Engineer: The starting design is a nanobody against a NUDIX hydrolase from Paenibacillus, with both chains numbered sequentially.

Target: MLRSQAIIVRNNNQILMVRQRTDRGKLVWSYPGGGIEQGETPEEACIREVKEETGYEITLHERMSEVKHKHTYWAEIIGGTLSLDKTKPYNQEIVEVDWIDLQDEAKFDSITKQIRDIVMQRLAKE

Starting nanobody: DVQLQASGGGSVQAGGSLRLSCVASQNVSSFTATGWYRQVPGSQRERVALIYKGTPKYAGSVEGRFTISRDNAKNSIYLQMNNLKPEDSAVYYCRAIKIFPYWGQGTQVTVSS

Computed backbone of the complex, before any changes:
Amino acid sequence: MLRSQAIIVRNNNQILMVRQRTDRGKLVWSYPGGGIEQGETPEEACIREVKEETGYEITLHERMSEVKHKHTYWAEIIGGTLSLDKTKPYNQEIVEVDWIDLQDEAKFDSITKQIRDIVMQRLAKE
Amino acid sequence: DVQLQASGGGSVQAGGSLRLSCVASQNVSSFTATGWYRQVPGSQRERVALIYKGTPKYAGSVEGRFTISRDNAKNSIYLQMNNLKPEDSAVYYCRAIKIFPYWGQGTQVTVSS
Repeated sequence: MLRSQAIIVRNNNQILMVRQRTDRGKLVWSYPGGGIEQGETPEEACIREVKEETGYEITLHERMSEVKHKHTYWAEIIGGTLSLDKTKPYNQEIVEVDWIDLQDEAKFDSITKQIRDIVMQRLAKE
Repeated sequence: DVQLQASGGGSVQAGGSLRLSCVASQNVSSFTATGWYRQVPGSQRERVALIYKGTPKYAGSVEGRFTISRDNAKNSIYLQMNNLKPEDSAVYYCRAIKIFPYWGQGTQVTVSS
């Protein structure tokens, strides 16, 4: 199943992330997103997953084409408030949602670091 | 594809008022959000006002002075700007948001002291 995710930055130094329990029980930080449902575009899935996982309504800017195996979008918050409703079945594996400092290297693994580096490089040019 | 036409900019003395208008090529009630942004040369565009789910929200610097509204019958979004200050001088852009955002062309607002 194809997956979609959103890259949401604030204050030029923080990125929105979710902390999830993996199949092996390990807790990892990842970007808000998930599987694309039947009849759903990657863009629709991205917006839906971010709302389900974080409470935020977003709009999408451009696709981050450097990421080849996930539909990854630069995104902007247009509404909502940060919330995690753990009573929902689609949030069973999510334990935390937070704004993570881009320089907090402990929050990024080899996969999520790729996107962190792209984000930091883009912010340095702005 | 959404087309937006912004107008109503101009020059005004501090304390004055202007009303910006933006006409959309689609029914404005179909947008998830609509708003106004502004940009001073050398800076990023900043959100001035946004209507999301019928509720307007404003940047702190303009709250109490600016009012955003919609007219569904005219497919139009407005920004009423009162008690204008020199720091409000900028190019103002209307914005319509569905899955992707769409921009209007800018309209210049210049406020002299």

How does it sit?

Analyst: All structures and binding outcomes here are computed predictions, not assay results. In CDR3, I99 lies against target E43, I47 and L60, with backbone hydrogen bonds to T59 and L60, while F100 covers target E43, L60 and H61. Binder T32, L50, Y52 and I97 surround target I78, and binder R47 and R95 form salt bridges with target E76.

Engineer: What is the expected outcome of P101T, in CDR3?

Analyst: Likely improved, so it becomes the current lead. Proline only grazes the target. Threonine rests against target H61 and makes backbone hydrogen bonds with T59 and L60, plausibly helped by the backbone NH that proline lacks. Binder K53 gains a salt bridge to target E57, while binder T32, Y37 and Q44 lose contacts.

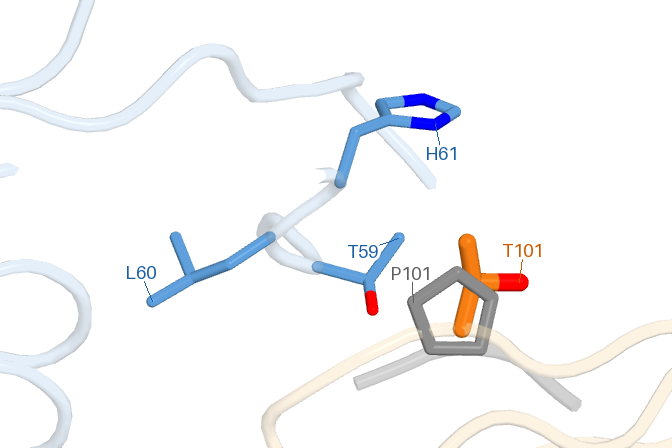
P101T beside target T59, L60 and H61, with the old side chain gray, the new one orange and target residues blue. Throughout, dashed lines are the polar contacts of just the one model drawn; only those that persist from model to model count as bonds in the text.

Engineer: What does R95K, also in CDR3, do to binding?

Analyst: It sharply weakens predicted binding. Arginine pairs with target E76, and with lysine the complex has no reliable placement. Keeping the positive charge is evidently not enough.

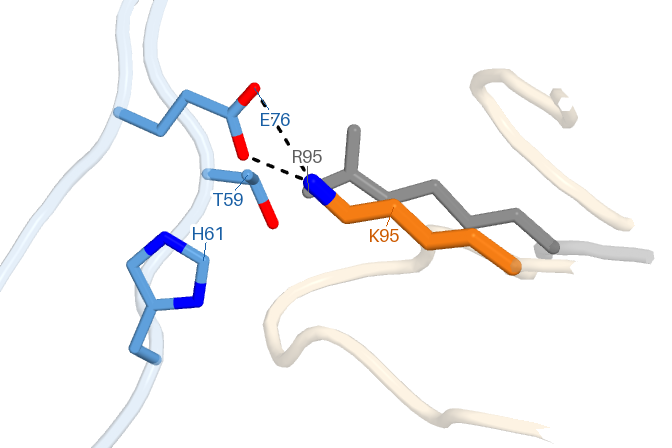
R95K with target T59, H61 and E76.

Engineer: What verdict would you give T101Q?

Analyst: Unfavourable; modelled binding goes down. Glutamine hydrogen-bonds to target H61 but gives up the backbone bonds to T59 and L60. A longer side chain may sit poorly against this strand.

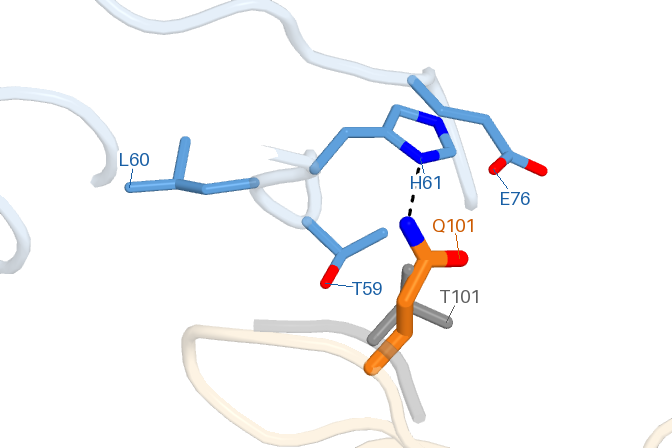
T101Q with target T59, L60, H61 and E76.

Engineer: Predict the consequence of Y52R, in CDR2.

Analyst: Probably no change in engagement, so the current lead stays. Tyrosine's hydrogen bond to target E57 becomes a salt bridge, and arginine also bonds to the I78 backbone while still covering I78 and G79. The added polar contacts bring no evident gain.

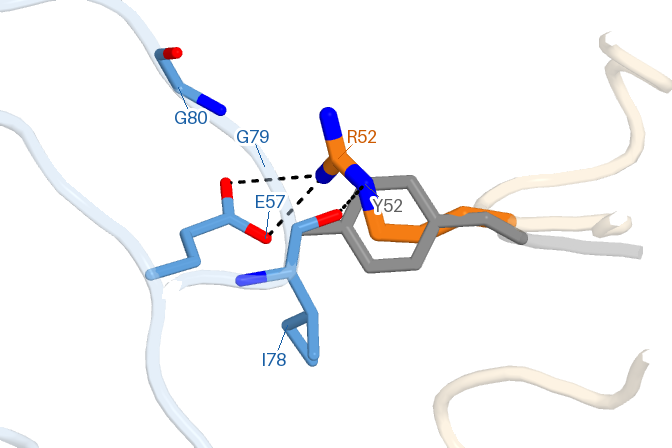
Y52R with target E57, I78, G79 and G80.

Engineer: What should we expect from F100I?

Analyst: Binding is likely much impaired. Phenylalanine spreads over target E43, L60 and H61, whereas the isoleucine variant finds no dependable pose. The flat ring may matter more than hydrophobicity alone.

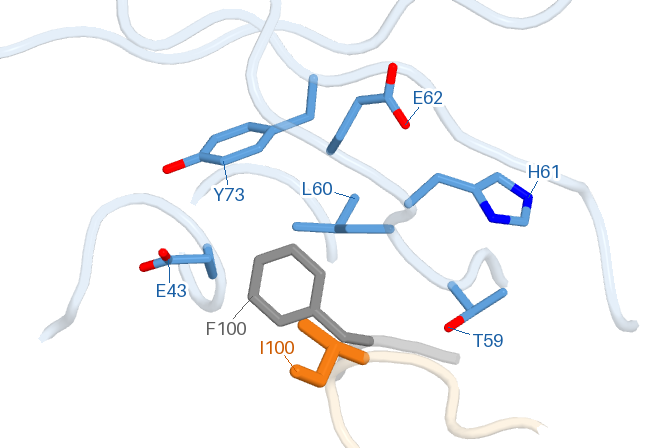
F100I with target E43, L60, H61 and their neighbours.

Engineer: What does T32I, in CDR1, do?

Analyst: Nothing notable; predicted binding holds steady. Isoleucine turns a glancing contact with target I78 into real packing, but without benefit, and the swap is not kept.

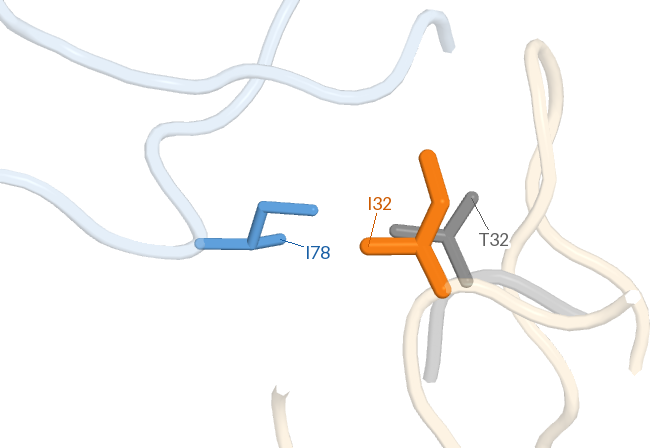
T32I beside target I78.

Engineer: What is the verdict on I99N and T101F together?

Analyst: Strongly unfavourable; computed binding falls a long way, and no trustworthy pose remains. Asparagine replaces the hydrophobic side chain against target I47 and L60, while phenylalanine adds bulk beside H61. Either could be responsible, and this variant cannot separate them.

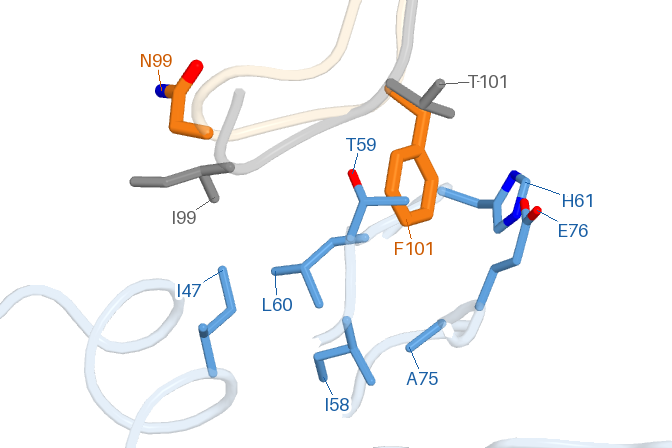
I99N and T101F laid onto the earlier design's pose, with target I47, T59, L60 and H61.

Engineer: What would F100Y mean for engagement?

Analyst: Probably stronger engagement, and this variant becomes the current lead. The ring keeps its contacts with target E43, L60 and H61 and adds a hydrogen bond to E43. A hydroxyl seems to suit this acidic neighbour.

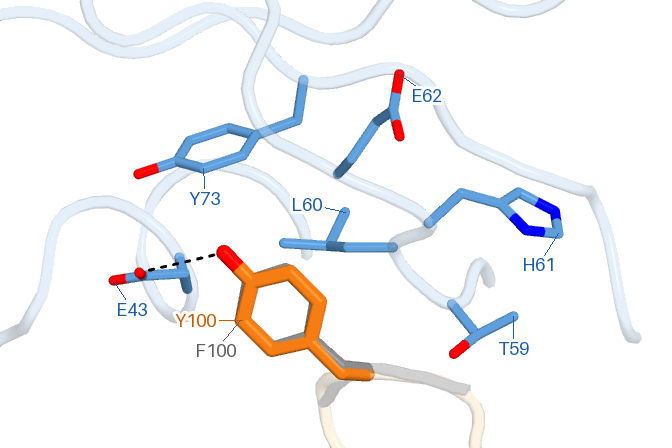
F100Y with target E43, L60, H61 and their neighbours.

Engineer: How is R95N expected to compare with the current lead?

Analyst: Likely comparable, and it is not carried forward. The salt bridge to target E76 disappears, and asparagine makes no lasting contact. However, framework Y37 now touches and hydrogen-bonds to E76, and framework Q44 bonds to target N12, which may compensate.

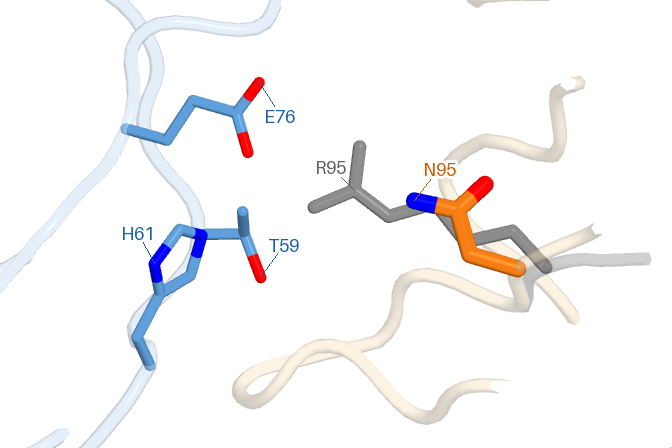
R95N with target T59, H61 and E76.

Engineer: What does Y52L do to binding?

Analyst: It strengthens predicted binding and gives us the new current lead. Leucine drops the hydrogen bond to target E57 and nestles against E57, I78 and G79. Binder R47 gains a bond to the target I78 backbone, though binder T101 loosens from target L60 and H61. Since arginine brought no gain here, compact nonpolar packing may count for more than polar pairing.

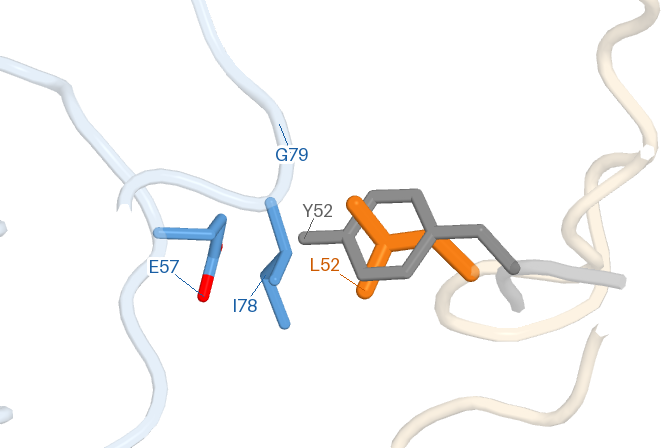
Y52L with target E57, I78 and G79.

Engineer: Your verdict on V28I, in CDR1?

Analyst: Neutral; modelled binding is flat. Neither valine nor isoleucine keeps contact with the target, so the current lead is unchanged.

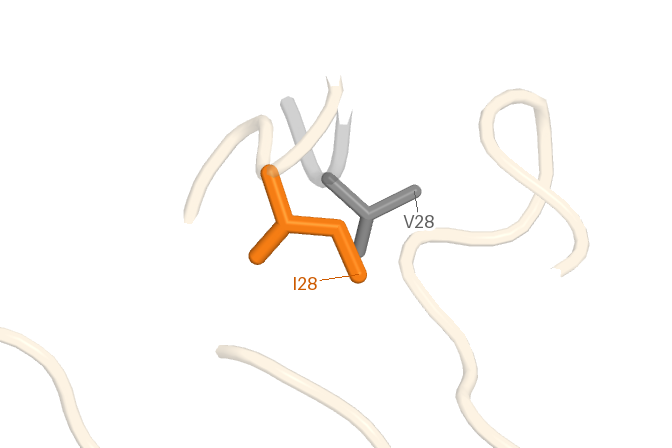
V28I, with no target residue close enough to be drawn.

Engineer: Predict the consequence of Y100R.

Analyst: Probably weaker engagement. Tyrosine's packing and its hydrogen bond to target E43 give way to light brushes with E43 and the T59 to E62 stretch. Despite the nearby glutamates, a flexible cation seems a poor substitute for the ring.

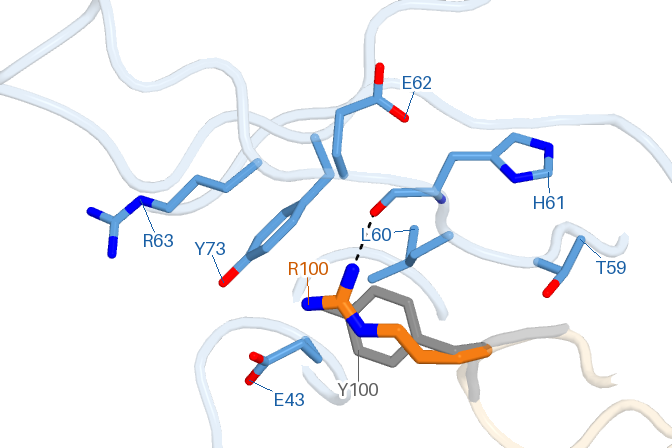
Y100R with target E43, L60, H61, E62 and their neighbours.

Engineer: What is the expected outcome of V28I combined with T101S?

Analyst: Likely improved, and both swaps enter the current lead. Binder I28 remains off the interface, and serine only skims target T59 and L60, much as threonine now does. Binder R47 gains packing against target I78, while Y100 loses its bond to target E43. V28I alone was neutral, which points toward serine or the combination, but the contacts do not clearly explain the gain.

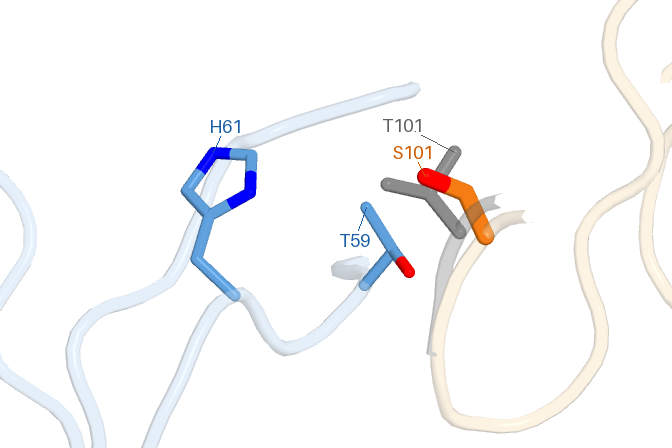
T101S with target T59 and H61.

Engineer: What does Y100N do?

Analyst: It greatly weakens predicted binding. The ring over target E43, L60 and H61 is gone, and no credible pose emerges. As with isoleucine and arginine, losing the aromatic surface is the likely cause.

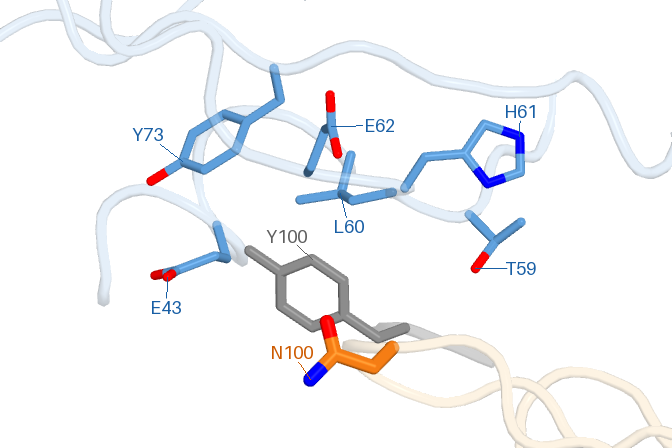
Y100N laid onto the earlier design's pose, with target E43, L60, H61 and their neighbours.

Engineer: What verdict would you give I97L, in CDR3?

Analyst: Unfavourable; computed binding goes down. Both isomers lie against target T59 and I78, so the contacts do not explain it. Isoleucine's branching close to the backbone may simply fit better.

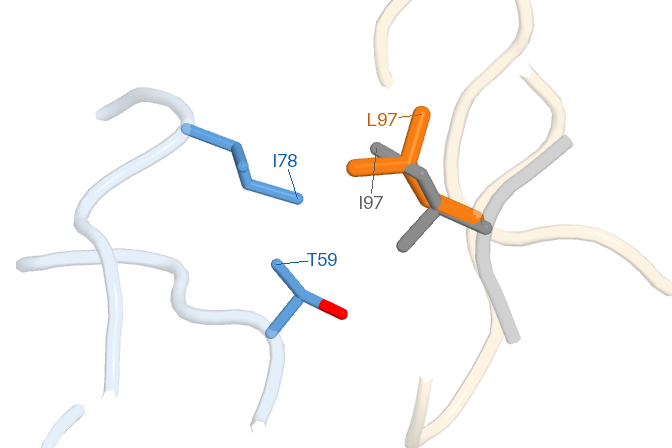
I97L with target T59 and I78.

Engineer: What would T34I, in CDR1, mean for engagement?

Analyst: Probably no change. Neither side chain holds a contact with the target, and threonine stays.

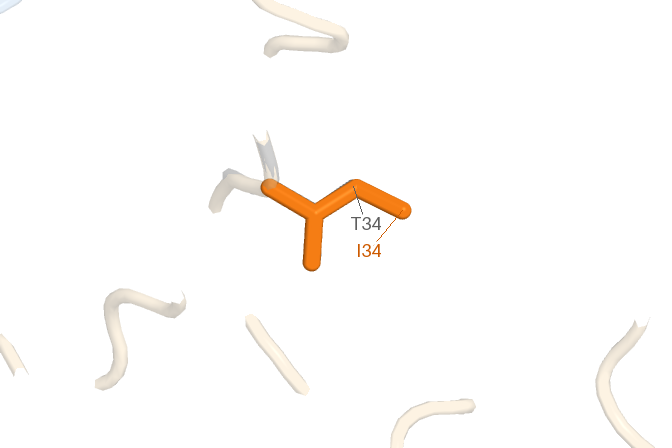
T34I, with no target residue close enough to be drawn.

Engineer: What should we expect from R95S?

Analyst: Binding is likely much impaired. Serine loses the salt bridge to target E76 and makes no stable contact, and binder L52 and K53 lose their packing against target E57. New hydrogen bonds from binder R47 to the target I77 backbone and from S101 to target T59 do not make up for it. Asparagine also lost the bridge but was tolerated in an earlier lead, so the cost may depend on whether neighbours such as binder Y37 take over at E76.

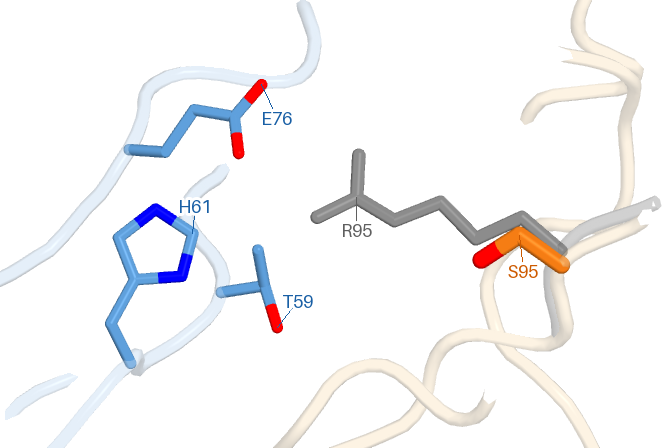
R95S with target T59, H61 and E76.

Engineer: Which design comes out best overall?

Analyst: The one carrying V28I, Y52L, F100Y and P101S relative to the start. Its predicted binding is far better than the starting design's, and its interface is modelled with confidence.

Final nanobody: DVQLQASGGGSVQAGGSLRLSCVASQNISSFTATGWYRQVPGSQRERVALILKGTPKYAGSVEGRFTISRDNAKNSIYLQMNNLKPEDSAVYYCRAIKIYSYWGQGTQVTVSS

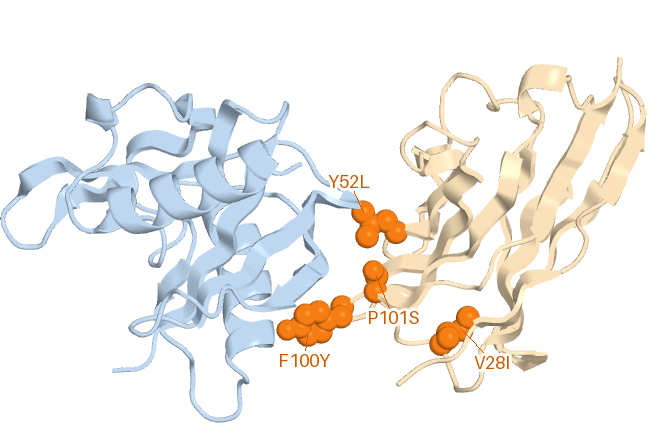
The whole final complex, with the target pale blue, the binder pale orange and side chains that differ from the start as orange spheres.

Engineer: So what does this target want from a binder?

Analyst: The predictions favor a CDR3 that lies along the target's T59 to H61 strand. Binder I99 supplies backbone bonds and hydrophobic contact with target I47 and L60, although it is never changed alone. Position 100 needs an aromatic ring over target E43, L60 and H61, preferably tyrosine. Position 101 does best with a small serine or threonine, and 97 prefers isoleucine to leucine.

Around target E57, I78 and G79, they favor leucine at binder 52, supported by K53 pairing with E57 and R47 against I78. Arginine at binder 95 is the safest partner for target E76, though asparagine is tolerated in one setting.

They argue against nonaromatic residues at 100, lysine or serine at 95, and proline or glutamine at 101. Isoleucine at CDR1 position 28, 32 or 34 brings no predicted gain by itself.